# Shaping a minibinder for a bacterial DUF4258 protein

This site on a bacterial DUF4258 domain-containing protein poses a mixed chemical problem: nonpolar patches lie beside histidines, tyrosines and positively charged side chains. A helical minibinder must cover the greasy surface without stranding the polar groups. All structures and binding effects here come from evaluating computer-modelled interfaces, not from measurement.

Target sequence: MTDRPIRLTLHALTKLSVLRDHGFALERSLVEQTVRLPERVLAGHGGRWVAQGPLDDERVLRVVYEETIDEIVVVTFYPGKRSRYE

Starting binder: QSFRSYLRMFRPLVKLMELMYGVELSDEKVERYVKRIAKKLRRVYKKKVEEEGESRLDVFLDLIEILSEVLEEEPSPEEAVEAFAEALDKQ

Predicted structure:
């Protein structure tokens, strides 16, 4: 089992700021935790993966990432309504 | 509502698009995209906030989800705006 470092793209980092500025505080650590301990993992576009995990009563956290031998790169993430993913 | 009010509402979404594509969109493109979206965005906010009782934050999160899904397919900026506009029509 390997514990590759997680890197967030500038887009993903900026999305944290955008969400916070609009009243939705979402910590980087929750994004990283979702990648490491997801409730489920689904195939995404272009060889990417989507890790899904808990966020709150209305939404799950979905994290889109790529994997290499050296690192995990979080491309983006978003809160998604549970009804769409359950 | 004035154009500047809609630009302020749309600007966070434009910023996320710019960072996804690694480019800075020209003022002409931003103005064109805002014009394409502004009326649809006003309708979505009015419907969800005034008629359905959602908070403005919840609507913003719905828009972030929609935009994120559009961008996952790595469209051109023009294609992304059109796909986003079509998704708004379904709201």
């Amino acid at each position: 089992m390997t514990d590759r470092p997680i890197r967030l793209t500038l887009h993903a980092l900026t999305k944290l700021s955008v969400l916070r500025d609009h009243g939705f505080a979402l910590e980087r650590s929750l994004v990283e935790q979702t990648v490491r301990l997801p409730e489920r993992v689904l195939a995404g576009h272009g060889g990417r993966w989507v890790a899904q995990g808990p966020l709150d009563d209305e939404r799950v956290l979905r994290v889109v990432y790529e994997e290499t031998i050296d690192e995990i790169v979080v491309v983006t993430f978003y809160p998604g309504k549970r009804s769409r993913y359950e | 509502q004035s154009f500047r009010s809609y630009l302020r509402m749309f600007r966070p979404l434009v910023k996320l698009m710019e960072l996804m594509y690694g480019v800075e969109l020209s003022d002409e493109k931003v103005e064109r995209y805002v014009k394409r979206i502004a009326k649809k965005l006003r309708r979505v906010y009015k419907k969800k906030v005034e008629e359905e009782g959602e908070s403005r934050l919840d609507v913003f999160l719905d828009l972030i989800e929609i935009l994120s899904e559009v961008l996952e397919e790595e469209p051109s900026p023009e294609e992304a705006v059109e796909a986003f506009a079509e998704a708004l029509d379904k709201q």

Each variant is built on the baseline, the best design so far, and compared with it. Substitutions are always in the binder.

## Pro12→Ala and Met20→Pro

Q: In helix 1, Pro12 rests against target Val18 and His22, and Met20 against target His11. What do alanine at 12 and proline at 20 do?

A: Computed binding goes up, and both enter the baseline. Ala12 keeps Val18, Pro20 keeps His11, and binder Met9 now reaches His22. Removing proline at 12 may regularize the helix, though this pair does not separate the effects.

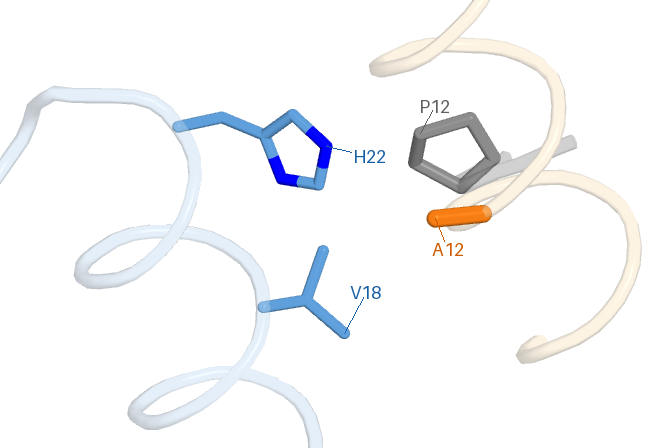
Pro12→Ala, with the old side chain gray, the new one orange, and target Val18 and His22 blue. The close-ups each come from a single predicted structure, whose polar contacts are dashed; some don't hold up in repeat predictions, and the text doesn't count them.

## Leu16→Glu and Pro20→Gln

Q: Leu16 lies across target His11, Thr14 and Lys15, while Pro20 touches His11. How do glutamate and glutamine compare?

A: They are expected to hurt badly. The binder shifts, Glu16 pairs with Lys15, and Gln20 hydrogen-bonds to target Arg48. These polar links probably cannot repay the disrupted nonpolar packing along helix 1.

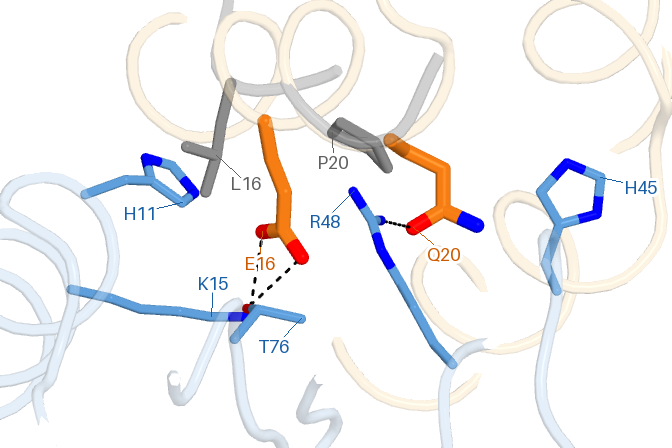
Leu16→Glu and Pro20→Gln near target His11, Lys15 and Arg48, with the old binder overlaid on the new pose.

## Asp58→Glu and Ser68→Leu

Q: In helix 3, Asp58 forms a salt bridge with target Arg59, and Ser68 hydrogen-bonds to target Lys15 beside Tyr78. What if they become glutamate and leucine?

A: Computed binding drops sharply. No reliable bound arrangement emerges, so contacts cannot explain the loss, although leucine necessarily gives up serine's hydroxyl.

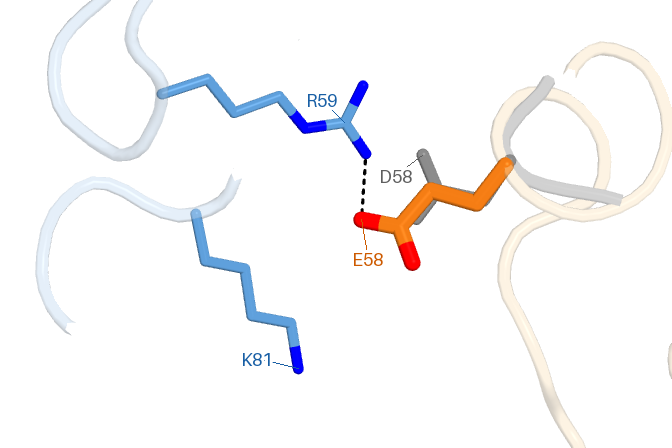
Asp58→Glu near target Arg59 and Lys81, with the old binder overlaid on the new pose.

## Glu69→Asp

Q: Glu69 touches target Tyr78, pairs with Arg84 and hydrogen-bonds to Tyr85. Does shortening it to aspartate matter?

A: It is expected to hurt greatly. Asp69 keeps the salt bridge but loses both tyrosines, suggesting that reach matters more here than charge.

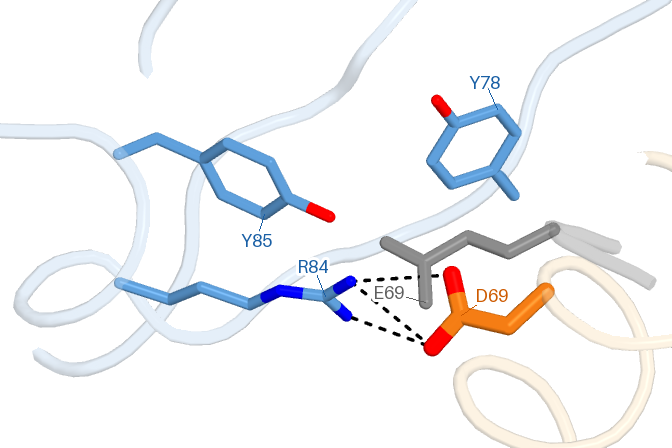
Glu69→Asp beside target Tyr78, Arg84 and Tyr85.

## Leu19→Asn and Glu73→Lys

Q: Binder Leu19 sits against target Leu10 and His11, while Glu73 grazes target His45. What follows with asparagine and lysine?

A: Computed binding goes down. Asn19 finds no lasting partner, and Lys73 remains peripheral. Lost leucine packing is the likelier cause.

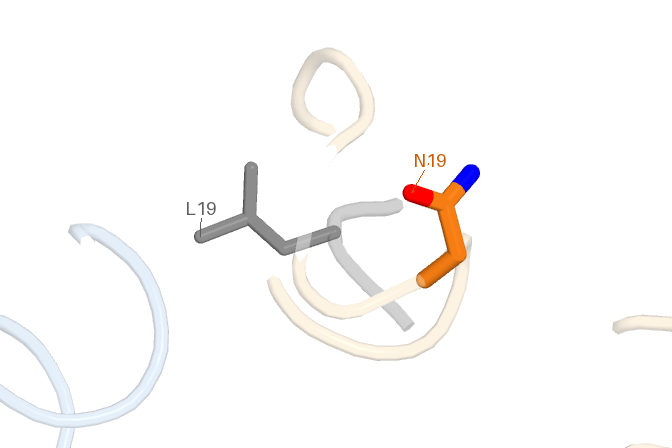
Leu19→Asn, with the old binder overlaid on the new pose and no target residue close enough to draw.

## Leu19→Glu and Asp62→Tyr

Q: Binder Leu19 covers target Leu10 and His11, and Asp62 pairs with target Arg59 and Lys81. How do glutamate and tyrosine fare?

A: Computed binding falls steeply. Glu19 retains its neighbours, but Tyr62 makes no stable contact. Losing the salt bridges and placing a charge beside Leu10 may both contribute.

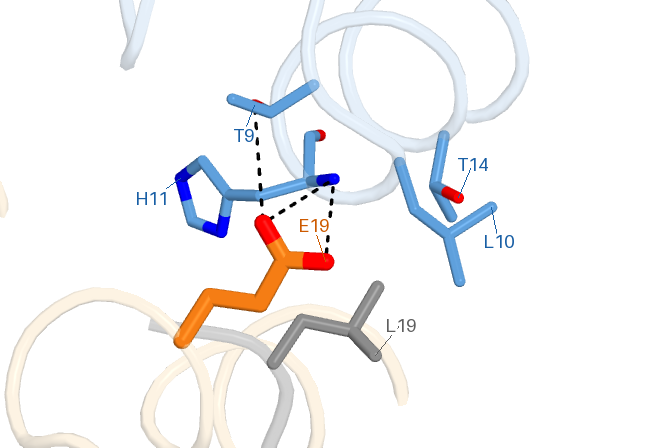
Leu19→Glu beside target Thr9, Leu10, His11 and Thr14.

## Leu16→His

Q: What happens when histidine replaces Leu16 against target His11, Thr14 and Lys15?

A: This substitution is expected to hurt severely. His16 touches Thr14 and makes a backbone hydrogen bond with His11, but packing against His11 and Lys15 disappears. A flat, polar ring seems to fit less well than leucine.

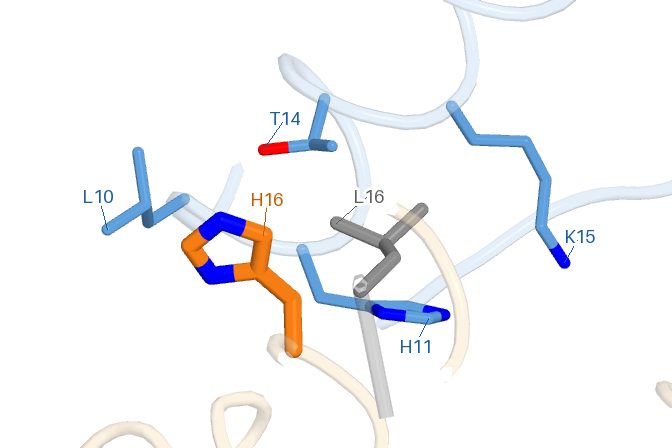
Leu16→His among target Leu10, His11, Thr14 and Lys15.

## Phe10→Ala and Glu72→Gln

Q: Phe10 has no consistent target partner, and Glu72 leans on target His45. What do alanine and glutamine change?

A: They are expected to help, and both join the baseline. Gln72 adds a hydrogen bond to His45, while Ala10 stays out of contact. That bond may explain the gain, but an indirect effect of Ala10 on helix 1 is also possible.

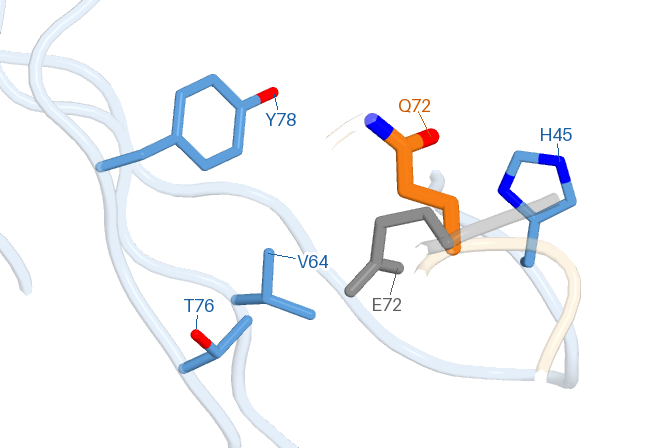
Glu72→Gln near target His45, Val64, Thr76 and Tyr78.

## Met9→Ser and Leu61→Tyr

Q: Met9 brushes target His22, and Leu61 nestles against target Phe24 and Arg59. What if they become serine and tyrosine?

A: Computed binding goes far down. Ser9 loses contact, while Tyr61 keeps its partners and adds target Pro79. Binder Ala12 and Leu16 also lose contacts, so the larger ring may be unseating helix 1.

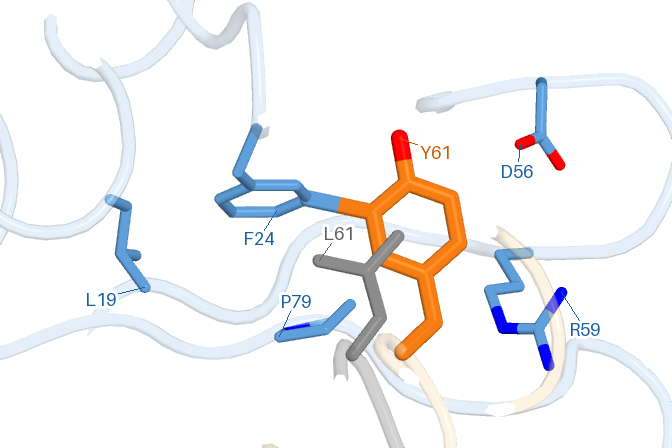
Leu61→Tyr near target Phe24, Arg59 and Pro79.

## Leu57→Ala and Glu69→Lys

Q: Leu57 touches target Gly23 and Phe24, and Glu69 pairs with target Arg84. What comes of alanine and a charge reversal to lysine?

A: Computed binding is about level, and the baseline stays. Ala57 keeps Phe24. Lys69 sits near the like-charged target Arg62, but reaches Tyr78 and hydrogen-bonds to Tyr85, perhaps offsetting the lost salt bridge.

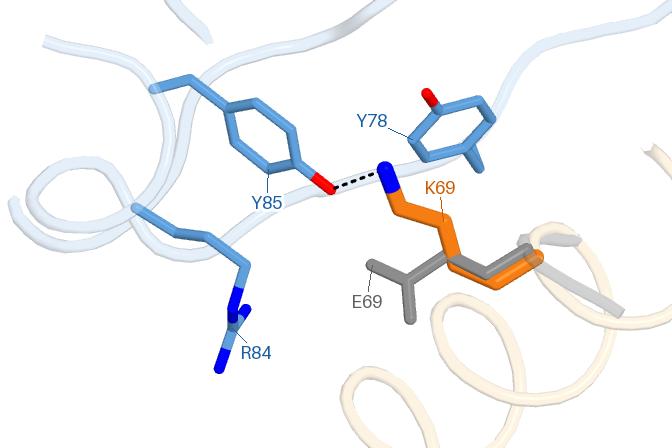
Glu69→Lys beside target Tyr78, Arg84 and Tyr85.

## Pro20→Met

Q: Pro20 contacts target His11. What does returning to methionine do?

A: Computed binding rises, and Met20 is carried forward. It keeps His11 and extends to target Val75, plausibly adding nonpolar burial while suiting the helix better. This also suggests that Ala12 drove the first variant's gain.

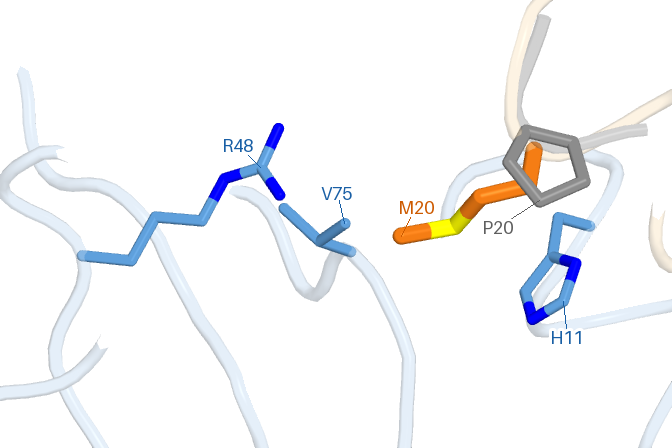
Pro20→Met near target His11, Arg48 and Val75.

## Phe60→Asp and Leu71→Arg

Q: Phe60 lies against target Leu19 and His22, while Leu71 skims target His11. How do aspartate and arginine compare?

A: The pair is expected to hurt heavily, and the binder's placement becomes uncertain. Charging a nonpolar contact could be costly, but there are no dependable contacts to confirm this.

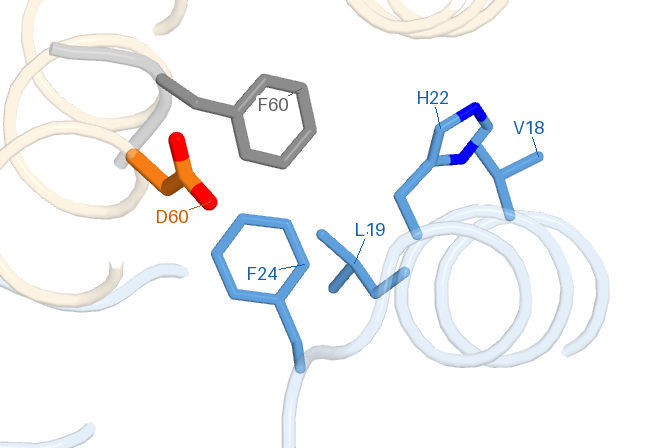
Phe60→Asp near target Val18, Leu19, His22 and Phe24.

## Asp58→Phe and Ser68→Tyr

Q: Asp58 pairs with target Arg59, and Ser68 bonds to target Lys15. What if both become aromatic, as phenylalanine and tyrosine?

A: Computed binding plunges, with no trustworthy pose to inspect. Short polar side chains may fit best here, but these positions change only together, so neither can be singled out.

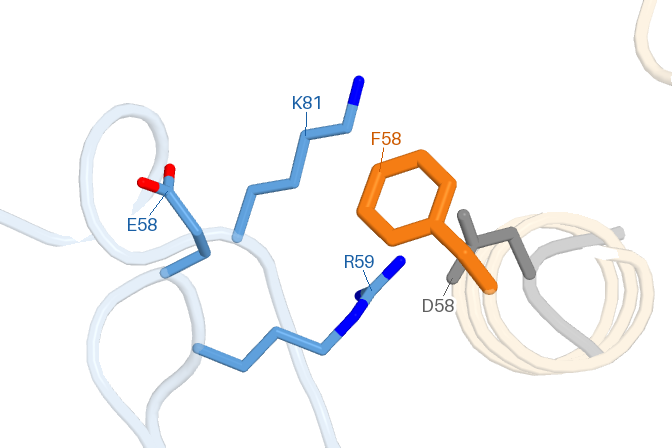
Asp58→Phe near target Glu58, Arg59 and Lys81.

## Leu57→Gln and Phe60→Tyr

Q: Leu57 meets target Gly23 and Phe24, and Phe60 meets target Leu19 and His22. What do glutamine and tyrosine bring?

A: Little change in binding is expected, and neither is kept. Gln57 hydrogen-bonds to the Gly23 backbone, and Tyr60 preserves the ring's contacts. Position 57 appears tolerant of varied chemistry.

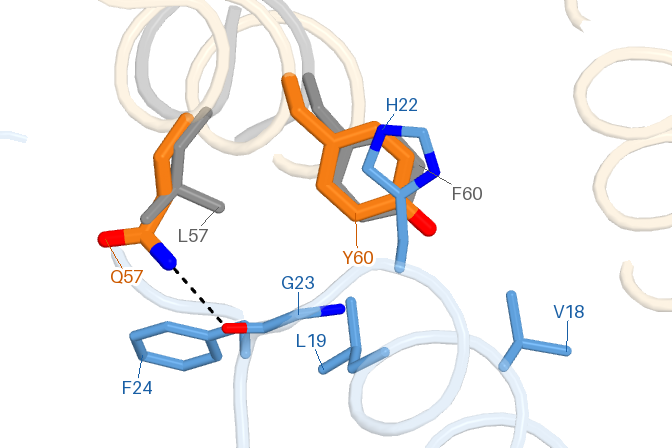
Leu57→Gln and Phe60→Tyr near target Leu19, His22, Gly23 and Phe24.

## Glu65→Phe and Gln72→Met

Q: Glu65 touches target Tyr78 and Gly80 and makes polar links to Lys81, Arg84 and Tyr85. Gln72 contacts target His45. How do phenylalanine and methionine fare?

A: Computed binding holds roughly steady, leaving the baseline in place. Phe65 lies against Tyr78 and Arg84, and Met72 moves onto Tyr78. New packing may compensate for the lost polar links.

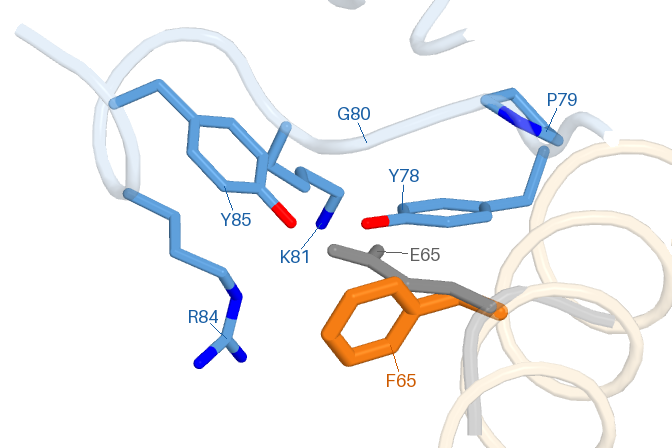
Glu65→Phe beside target Tyr78, Lys81, Arg84 and Tyr85.

## Leu61→Tyr and Glu65→Trp

Q: Leu61 contacts target Phe24 and Arg59, and Glu65 bonds to target Lys81, Arg84 and Tyr85. What follows with tyrosine and tryptophan?

A: They are expected to hurt substantially. The pose is too uncertain to interpret, but crowding is plausible, and Tyr61 also appears in an earlier steep decline.

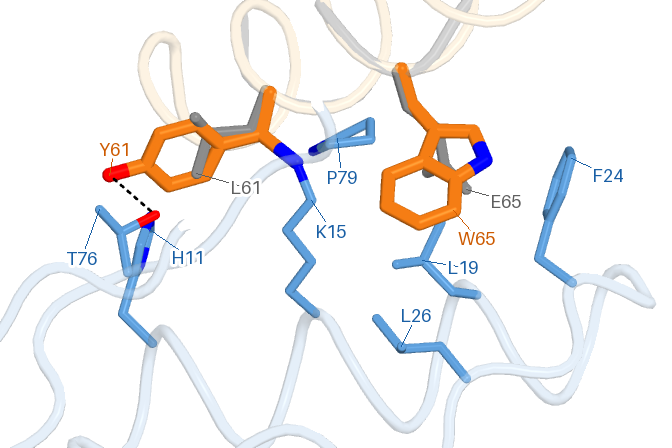
Leu61→Tyr and Glu65→Trp near target Lys15, Leu19, Phe24 and Pro79, with the old binder overlaid on the new pose.

## Leu16→His on the updated baseline

Q: Leu16 now spans target His11, Thr14, Lys15 and Val18. What does histidine do in this setting?

A: Computed binding again goes down sharply. His16 retains His11 and Lys15 but loses Thr14 and Val18. In both settings, histidine apparently covers only part of leucine's patch.

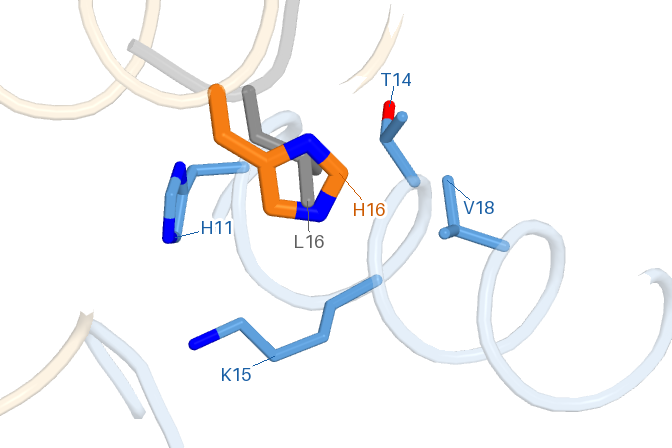
Leu16→His among target His11, Thr14, Lys15 and Val18.

## What this target wants from a binder

The best design carries Phe10→Ala, Pro12→Ala and Glu72→Gln, with Met20 restored. Its interface is confidently modelled, and its predicted binding is far better than the starting binder's.

Final sequence: QSFRSYLRMARALVKLMELMYGVELSDEKVERYVKRIAKKLRRVYKKKVEEEGESRLDVFLDLIEILSEVLQEEPSPEEAVEAFAEALDKQ

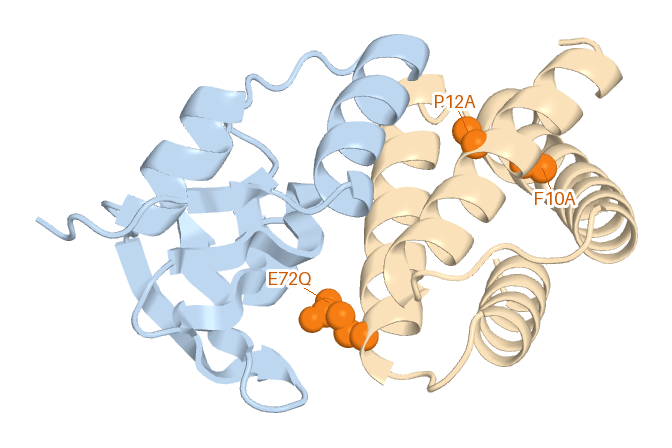
The final complex, with the target pale blue, the binder pale orange and side chains that differ from the start as orange spheres.

On binder helix 1, the predictions favor a nonpolar face: alanine at 12, leucine at 19, methionine at 20 and, most clearly, leucine at 16. Together these cover the target helix from Leu10 to Val18 and reach Val75.

On helix 3, they favor an aromatic ring at 60, leucine at 61, aspartates at 58 and 62 facing target Arg59, serine at 68 and a long polar side chain at 69. Most of these preferences rest on paired substitutions. Positions 57, 65 and 72 appear more flexible.

The predictions argue against proline at 12 or 20, polar replacements at 16 or 19, shortening at 69, and probably extra bulk at 58, 61 or 68.